# Antibody variants against the P/Homo B domain of a fission yeast endoprotease

A lysine on a surface loop, touched by both chains of the starting antibody Fv, marks this site on the P/Homo B domain of the dibasic-processing endoprotease from Schizosaccharomyces pombe.

Target sequence: VNPQTWLIAPEINVNKSFGSVNNETITEMVSEFTVTKDMIEKSNFKRLEHVTVRVCIPFNRRGALEILLESPSGIRSILASERPYDENSKGFLDWTFMTVQHWAEPPEGVWKLLVNDRSGGKHEGTFENWQLALWGESEN

Starting design: VH: EVQLVESGGGLVQPGGSLRLSCAASGFTFSDYPMNWVRQAPGKGLEWVSWINKKGTNIYYADSVKGRFTISRDNAKNSLSLQMNSLRDEDTAVYYCAREIFLRGDYHIDVWGQGTTVTVSS VL: DIQMTQSPSSVSASVGDRVTITCRASQGIYDELAWYQQKPGKAPKFLIYAASNLQSGVPSRFSGSGSGTDFTLTISSLQPEDFATYYCLQERRLPYTFGGGTKVEIK

All structures, and all verdicts on binding, are computed rather than measured. Numbering runs sequentially along each chain and follows no antibody scheme. Binder residues are labelled heavy-chain or light-chain, and the others belong to the target.

## Step 1

Heavy-chain T56I/R103K with light-chain L94F yields a tighter predicted binder, and all three are carried forward. In CDR-H2, isoleucine trades hydrogen bonds to the target's V21 and N23 backbone for packing against S20 and V21. Heavy-chain K103 rests against E87 without arginine's salt bridge, while light-chain F94 only grazes K122. No single mutation can take the credit.

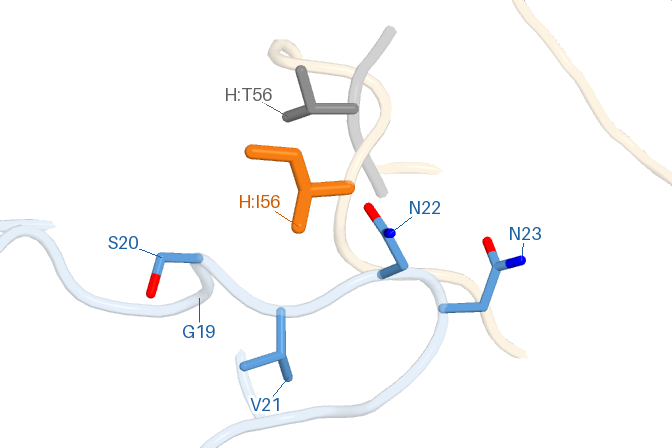
Heavy-chain T56I beside target G19 to N23, with the old side chain gray, the new one orange and target residues blue. Throughout, dashed lines are the polar contacts of just the one model drawn; a bond that most other predictions lack is treated as absent in the text.

## Step 2

The heavy-chain D105Y variant is predicted to bind far worse than the best design so far. The CDR-H3 aspartate forms a salt bridge with K122 and a hydrogen bond with H123. With tyrosine, the complex cannot be modelled reliably, plausibly because a bulky neutral ring replaces a compact acid.

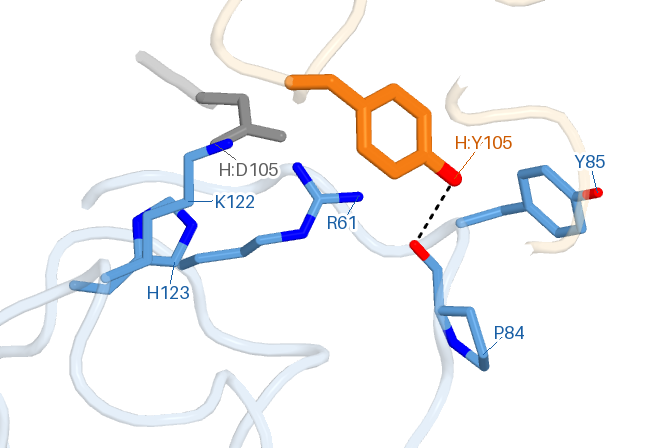
Heavy-chain D105Y with target R61, P84, Y85, K122 and H123.

## Step 3

With heavy-chain K53R/I56T, the modelled interaction is undermined. Arginine keeps the salt bridge to E124 but loses lysine's packing there, and threonine exchanges packing on S20 and V21 for a hydrogen bond to the V21 backbone. Poorer packing at either position could be responsible.

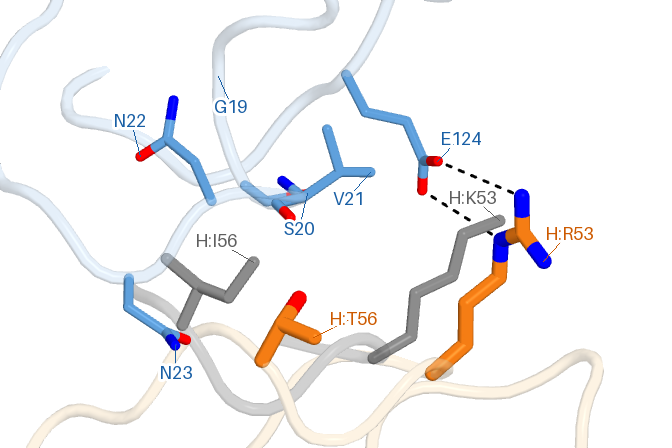
Heavy-chain K53R/I56T with target G19 to N23 and E124.

## Step 4

Heavy-chain W50H gives a looser predicted binder. Tryptophan lies against K122, whereas histidine makes no lasting target contact, and heavy-chain Y106 loses hydrogen bonds to N60 and K122. The broad indole probably covers the lysine's hydrocarbon stem in a way the smaller ring cannot.

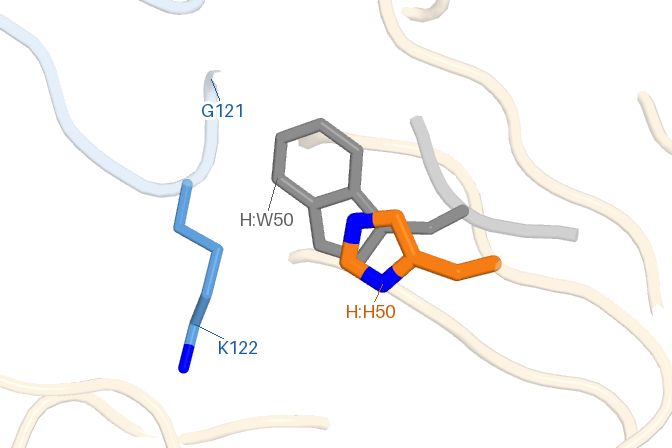
Heavy-chain W50H with target G121 and K122.

## Step 5

Light-chain D31I/R92K is computed to bind about as well as the best design so far, and is not kept. Lysine preserves the salt bridge to E82, suggesting that either positive side chain can serve. Isoleucine gives up aspartate's packing on Y85 and only brushes E87.

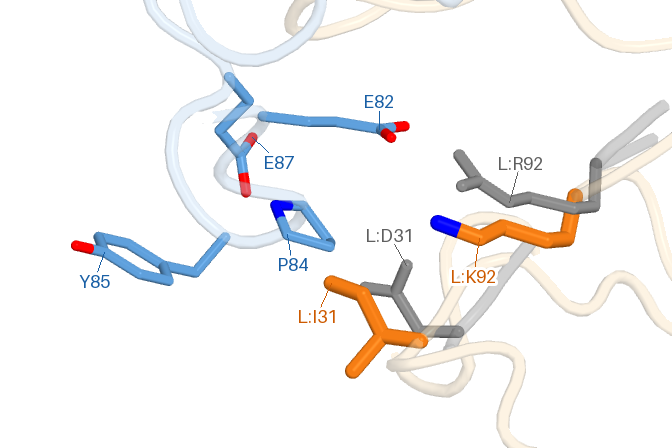
Light-chain D31I/R92K with target E82, P84, Y85 and E87.

## Step 6

Heavy-chain Y59N leaves the predicted interaction essentially undisturbed and is not adopted. Tyrosine packs against G120 and bonds to its backbone, while the shorter asparagine hardly reaches the target. Nearby heavy-chain N57 gains hydrogen bonds to the G19 and V21 backbone, which may compensate.

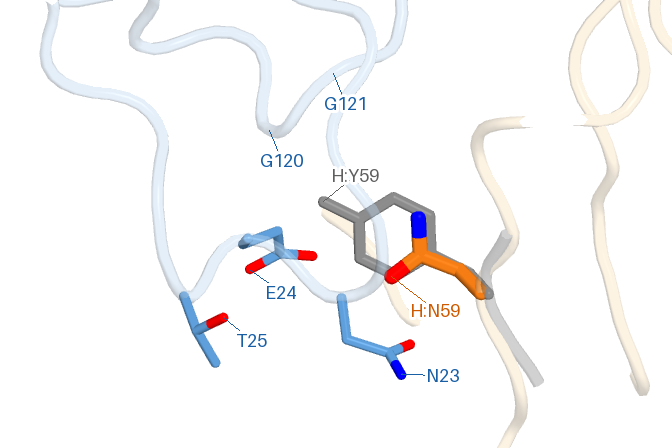
Heavy-chain Y59N with target N23, E24, T25, G120 and G121.

## Step 7

Heavy-chain Y106L yields a far looser predicted binder. This CDR-H3 tyrosine lies against K122 and H123, hydrogen bonds to N60 and E124, and bonds to K122 through its backbone. Leucine has neither ring nor hydroxyl, and the variant's placement on the target is too uncertain to describe.

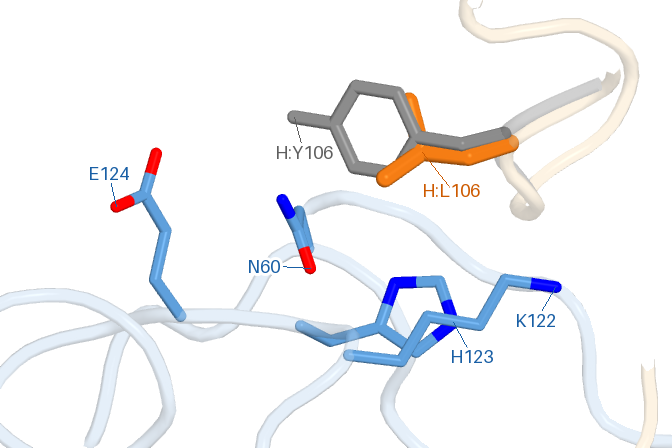
Heavy-chain Y106L with target N60, K122, H123 and E124.

## Step 8

The light-chain E32Q variant is predicted to bind better and becomes the best design so far. The CDR-L1 glutamate has no stable target contact, and glutamine only skims R61 and P84, so direct contacts explain little. Removing a negative charge may ease the approach to a region carrying E82 and E87. Elsewhere, heavy-chain I56 gains packing on N23 and E24.

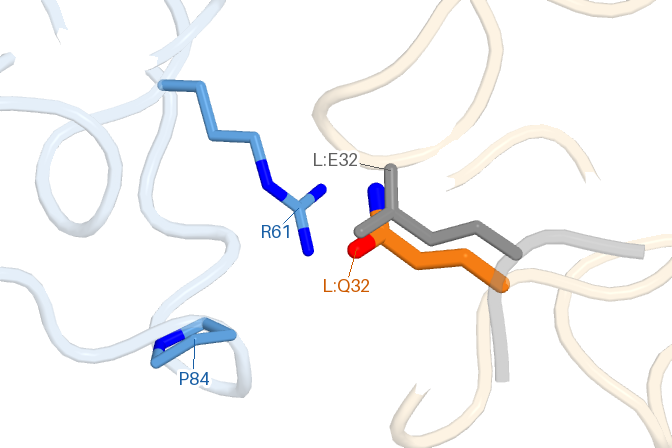
Light-chain E32Q with target R61 and P84.

## Step 9

Heavy-chain E99D with light-chain D31N/Q32D weakens the modelled interaction. Light-chain N31 still packs on Y85, but the new aspartates lose their predecessors' faint contacts, with K122 for the heavy chain and with R61 and P84 for the light. Restoring negative charge at light-chain 32 is a possible cause, though this step does not isolate it.

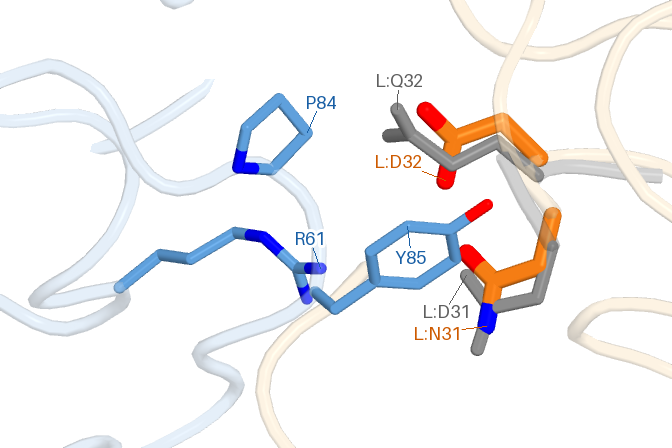
Light-chain D31N/Q32D with target R61, P84 and Y85.

## Step 10

Heavy-chain Y106L, now applied to the design carrying light-chain Q32, again gives a looser predicted binder. Leucine retains packing on K122 but loses H123 and the hydrogen bond to E124. Hydrophobic contact with the lysine appears to be only part of what tyrosine supplies.

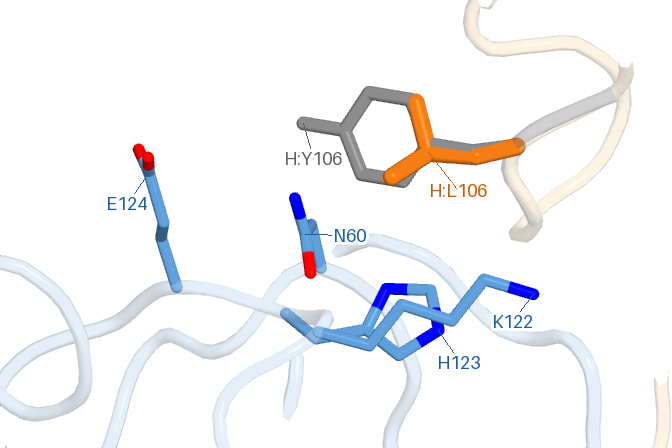
Heavy-chain Y106L beside target N60 and K122 to E124.

## Step 11

The heavy-chain E99D/H107Y variant is computed to bind worse than the best design so far. Shortening the acid removes a marginal contact with K122, and neither histidine nor tyrosine at heavy-chain 107 steadily engages the target. These contacts do not explain the drop, although both mutations could alter the shape of CDR-H3.

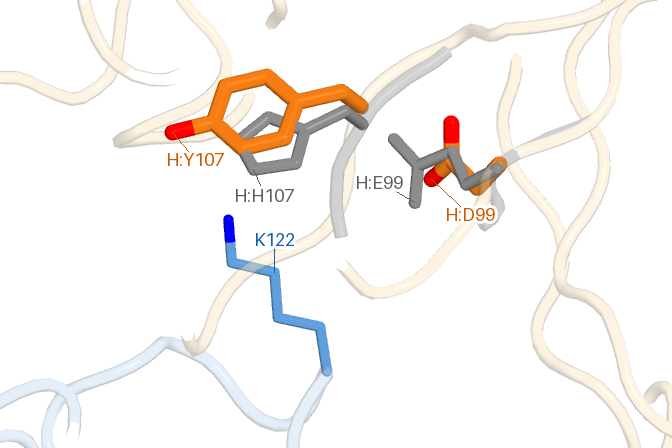
Heavy-chain E99D/H107Y with target K122.

## Step 12

Under heavy-chain I56T and light-chain D31N/R93G, the predicted interaction holds about level, and the set is not kept. Threonine loses packing on N23 and E24 but stays against S20 and bonds to its backbone. Asparagine maintains the Y85 contact, and glycine removes only glancing contacts with E82 and R118.

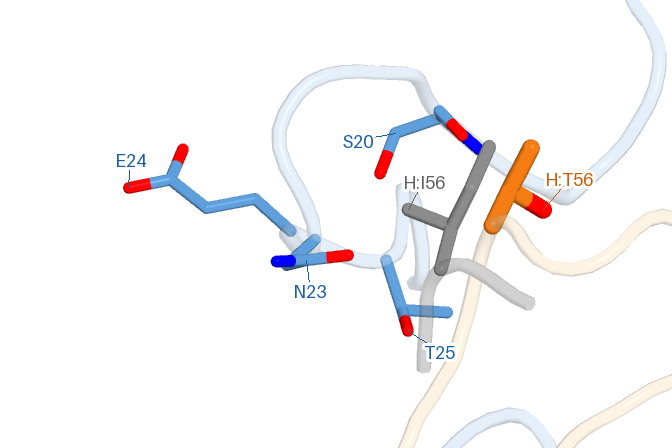
Heavy-chain I56T with target S20, N23, E24 and T25.

## Step 13

Heavy-chain Y106L with light-chain E91N produces a looser binder in the prediction. Leucine again lacks tyrosine's contacts with H123 and E124. Both new residues hydrogen bond to K122 through their backbones, apparently too little to compensate, and heavy-chain W50 loses its packing on that lysine.

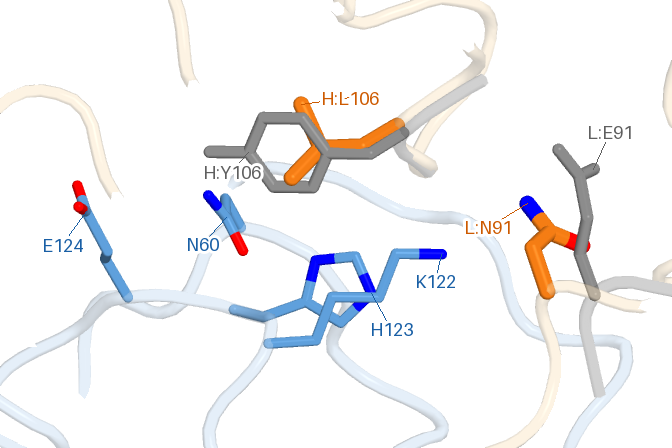
Heavy-chain Y106L and light-chain E91N with target N60 and K122 to E124.

## Step 14

The variant combining heavy-chain I56T and light-chain Y96L is predicted to bind worse than the best design so far. Threonine hydrogen bonds to S20 but leaves N23 and E24. Leucine cannot replace the CDR-L3 tyrosine's hydrogen bond to K122, and heavy-chain W50 also loses that lysine. Since the threonine is tolerated in step 12, the light-chain mutation is the likelier cause.

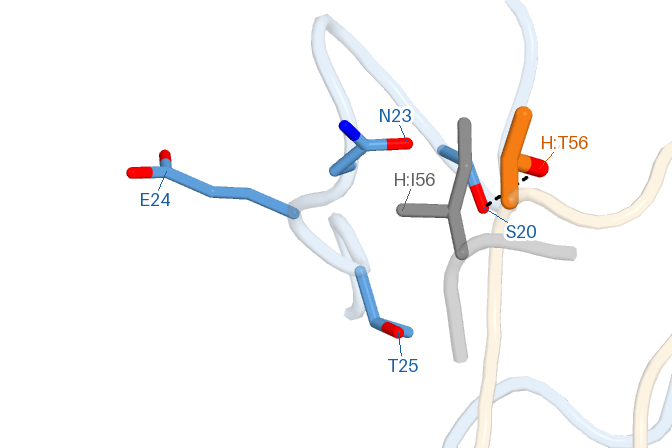
Heavy-chain I56T beside target S20 and N23 to T25.

## Step 15

With heavy-chain I56H/D105H, the modelled interaction is severely undermined. Heavy-chain H56 adds hydrogen bonds to the backbone of V21, N23 and E24. Heavy-chain H105 bonds to K122 and H123, but the salt bridge is gone. Extra hydrogen bonds seem a poor exchange for that charge pair, though either mutation may contribute.

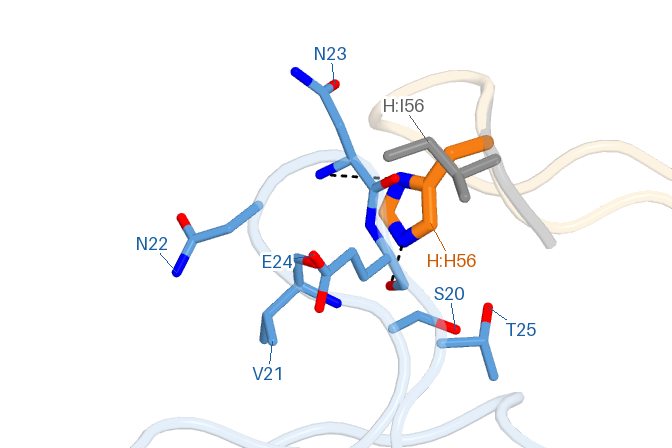
Heavy-chain I56H with target S20 to T25.

## Step 16

Heavy-chain I56T with light-chain D31N yields a binder predicted to roughly match the best design so far, which stays in place. Threonine leaves S20, keeps packing on N23 and E24 and bonds to T25, while asparagine remains against Y85. The similar outcome in step 12 suggests that light-chain R93 adds little in this background.

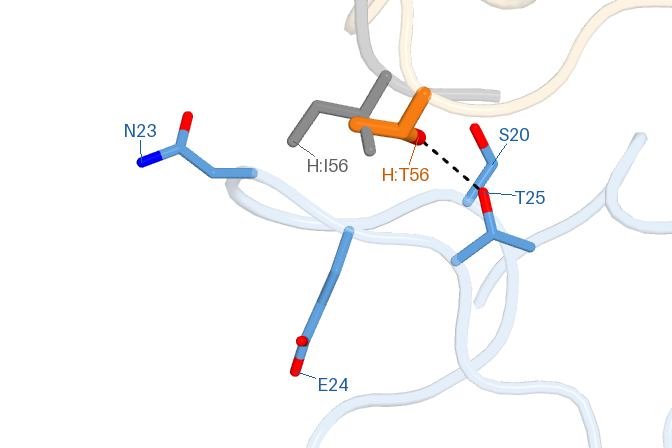
Heavy-chain I56T near target S20, N23, E24 and T25.

## Step 17

The variant with heavy-chain I56V/D105E and light-chain Q32D is computed to bind far worse. Valine packs along N22 to E24 and loses S20, and the light-chain aspartate loses touch with R61 and P84. Glutamate keeps the K122 salt bridge and H123 hydrogen bond but no longer packs on H123. Its extra length may spoil the fit, but the three effects cannot be separated.

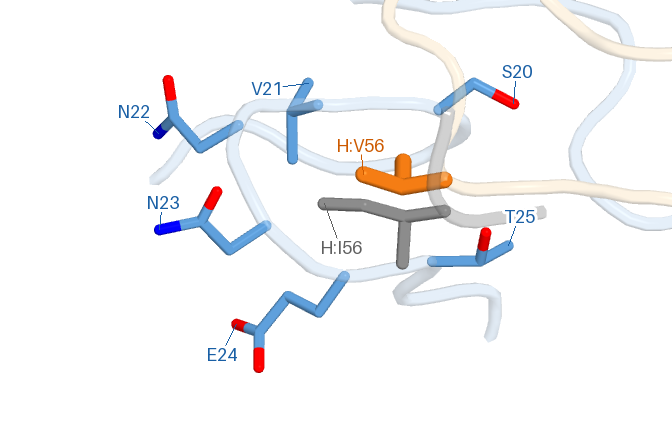
Heavy-chain I56V with target S20 to T25.

## Step 18

Heavy-chain E99D with light-chain D31N reinforces the predicted interaction, and both are carried forward. Their own contacts explain little: aspartate drops a faint touch on K122, and asparagine keeps the packing on Y85. The benefit may be indirect, as light-chain E91 gains a backbone hydrogen bond to K122 and light-chain F94 packs against it. Step 9 differs only by light-chain Q32D, which singles out that mutation as unfavorable there.

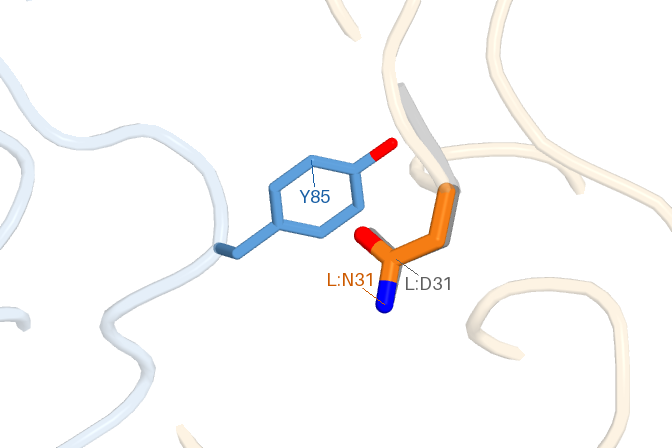
Light-chain D31N with target Y85.

## Step 19

Heavy-chain N52Y with light-chain Y30I/Y96Q yields a far looser predicted binder. Beforehand, heavy-chain N52 bonds to S20, light-chain Y30 lies against P84 and Y85, and light-chain Y96 bonds to K122. Three parts of the interface change at once, and no dependable bound structure emerges to show which matters most.

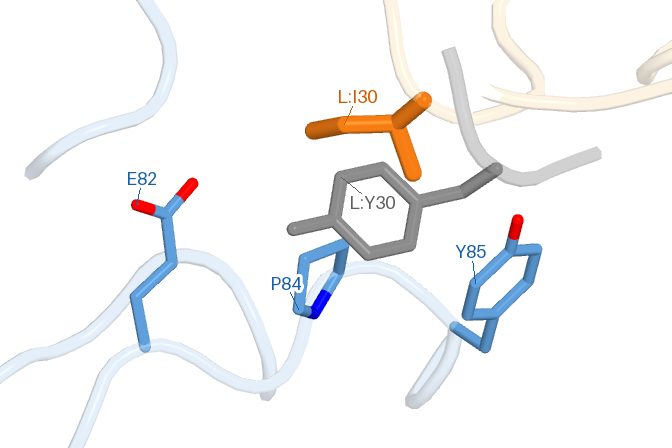
Light-chain Y30I with target E82, P84 and Y85.

## The resulting design and the target's preferences

The best design overall comes from step 18 and is predicted to bind far better than the start. It carries heavy-chain T56I/E99D/R103K and light-chain D31N/E32Q/L94F.

Final sequence: VH: EVQLVESGGGLVQPGGSLRLSCAASGFTFSDYPMNWVRQAPGKGLEWVSWINKKGINIYYADSVKGRFTISRDNAKNSLSLQMNSLRDEDTAVYYCARDIFLKGDYHIDVWGQGTTVTVSS VL: DIQMTQSPSSVSASVGDRVTITCRASQGIYNQLAWYQQKPGKAPKFLIYAASNLQSGVPSRFSGSGSGTDFTLTISSLQPEDFATYYCLQERRFPYTFGGGTKVEIK

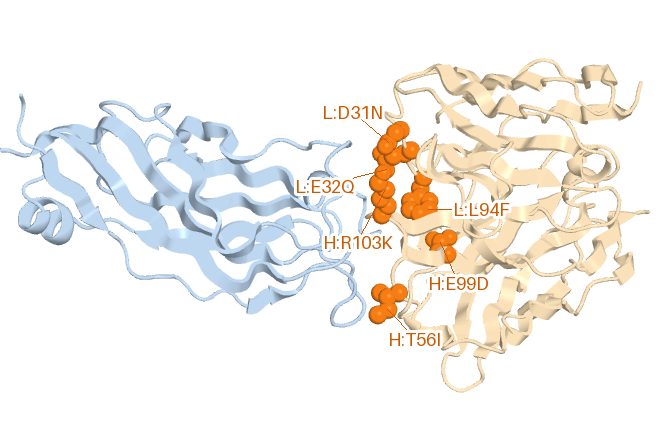
The final complex, with the target pale blue, the binder pale orange and side chains that differ from the start as orange spheres.

The predictions favor a binder that surrounds target K122. That means a short acid at heavy-chain 105, tyrosine at heavy-chain 106 to reach H123 and E124 as well, and tryptophan at heavy-chain 50. Light-chain F94 and Y96 complete the enclosure with a ring and a hydroxyl, though neither is tested alone.

Around this center, the favored design pairs positive side chains at heavy-chain 53 and light-chain 92 with E124 and E82, sets light-chain Y30 against P84 and Y85, and has neutral amides at light-chain 31 and 32. Heavy-chain N52 and I56 meet the loop around S20, where threonine can replace the isoleucine in some combinations. Heavy-chain 59 tolerates asparagine.

The predictions argue against replacing heavy-chain D105, shrinking heavy-chain W50 or Y106, and placing an acid at light-chain 32. New hydrogen bonds elsewhere should not be expected to make up for a poorer fit around K122 and H123.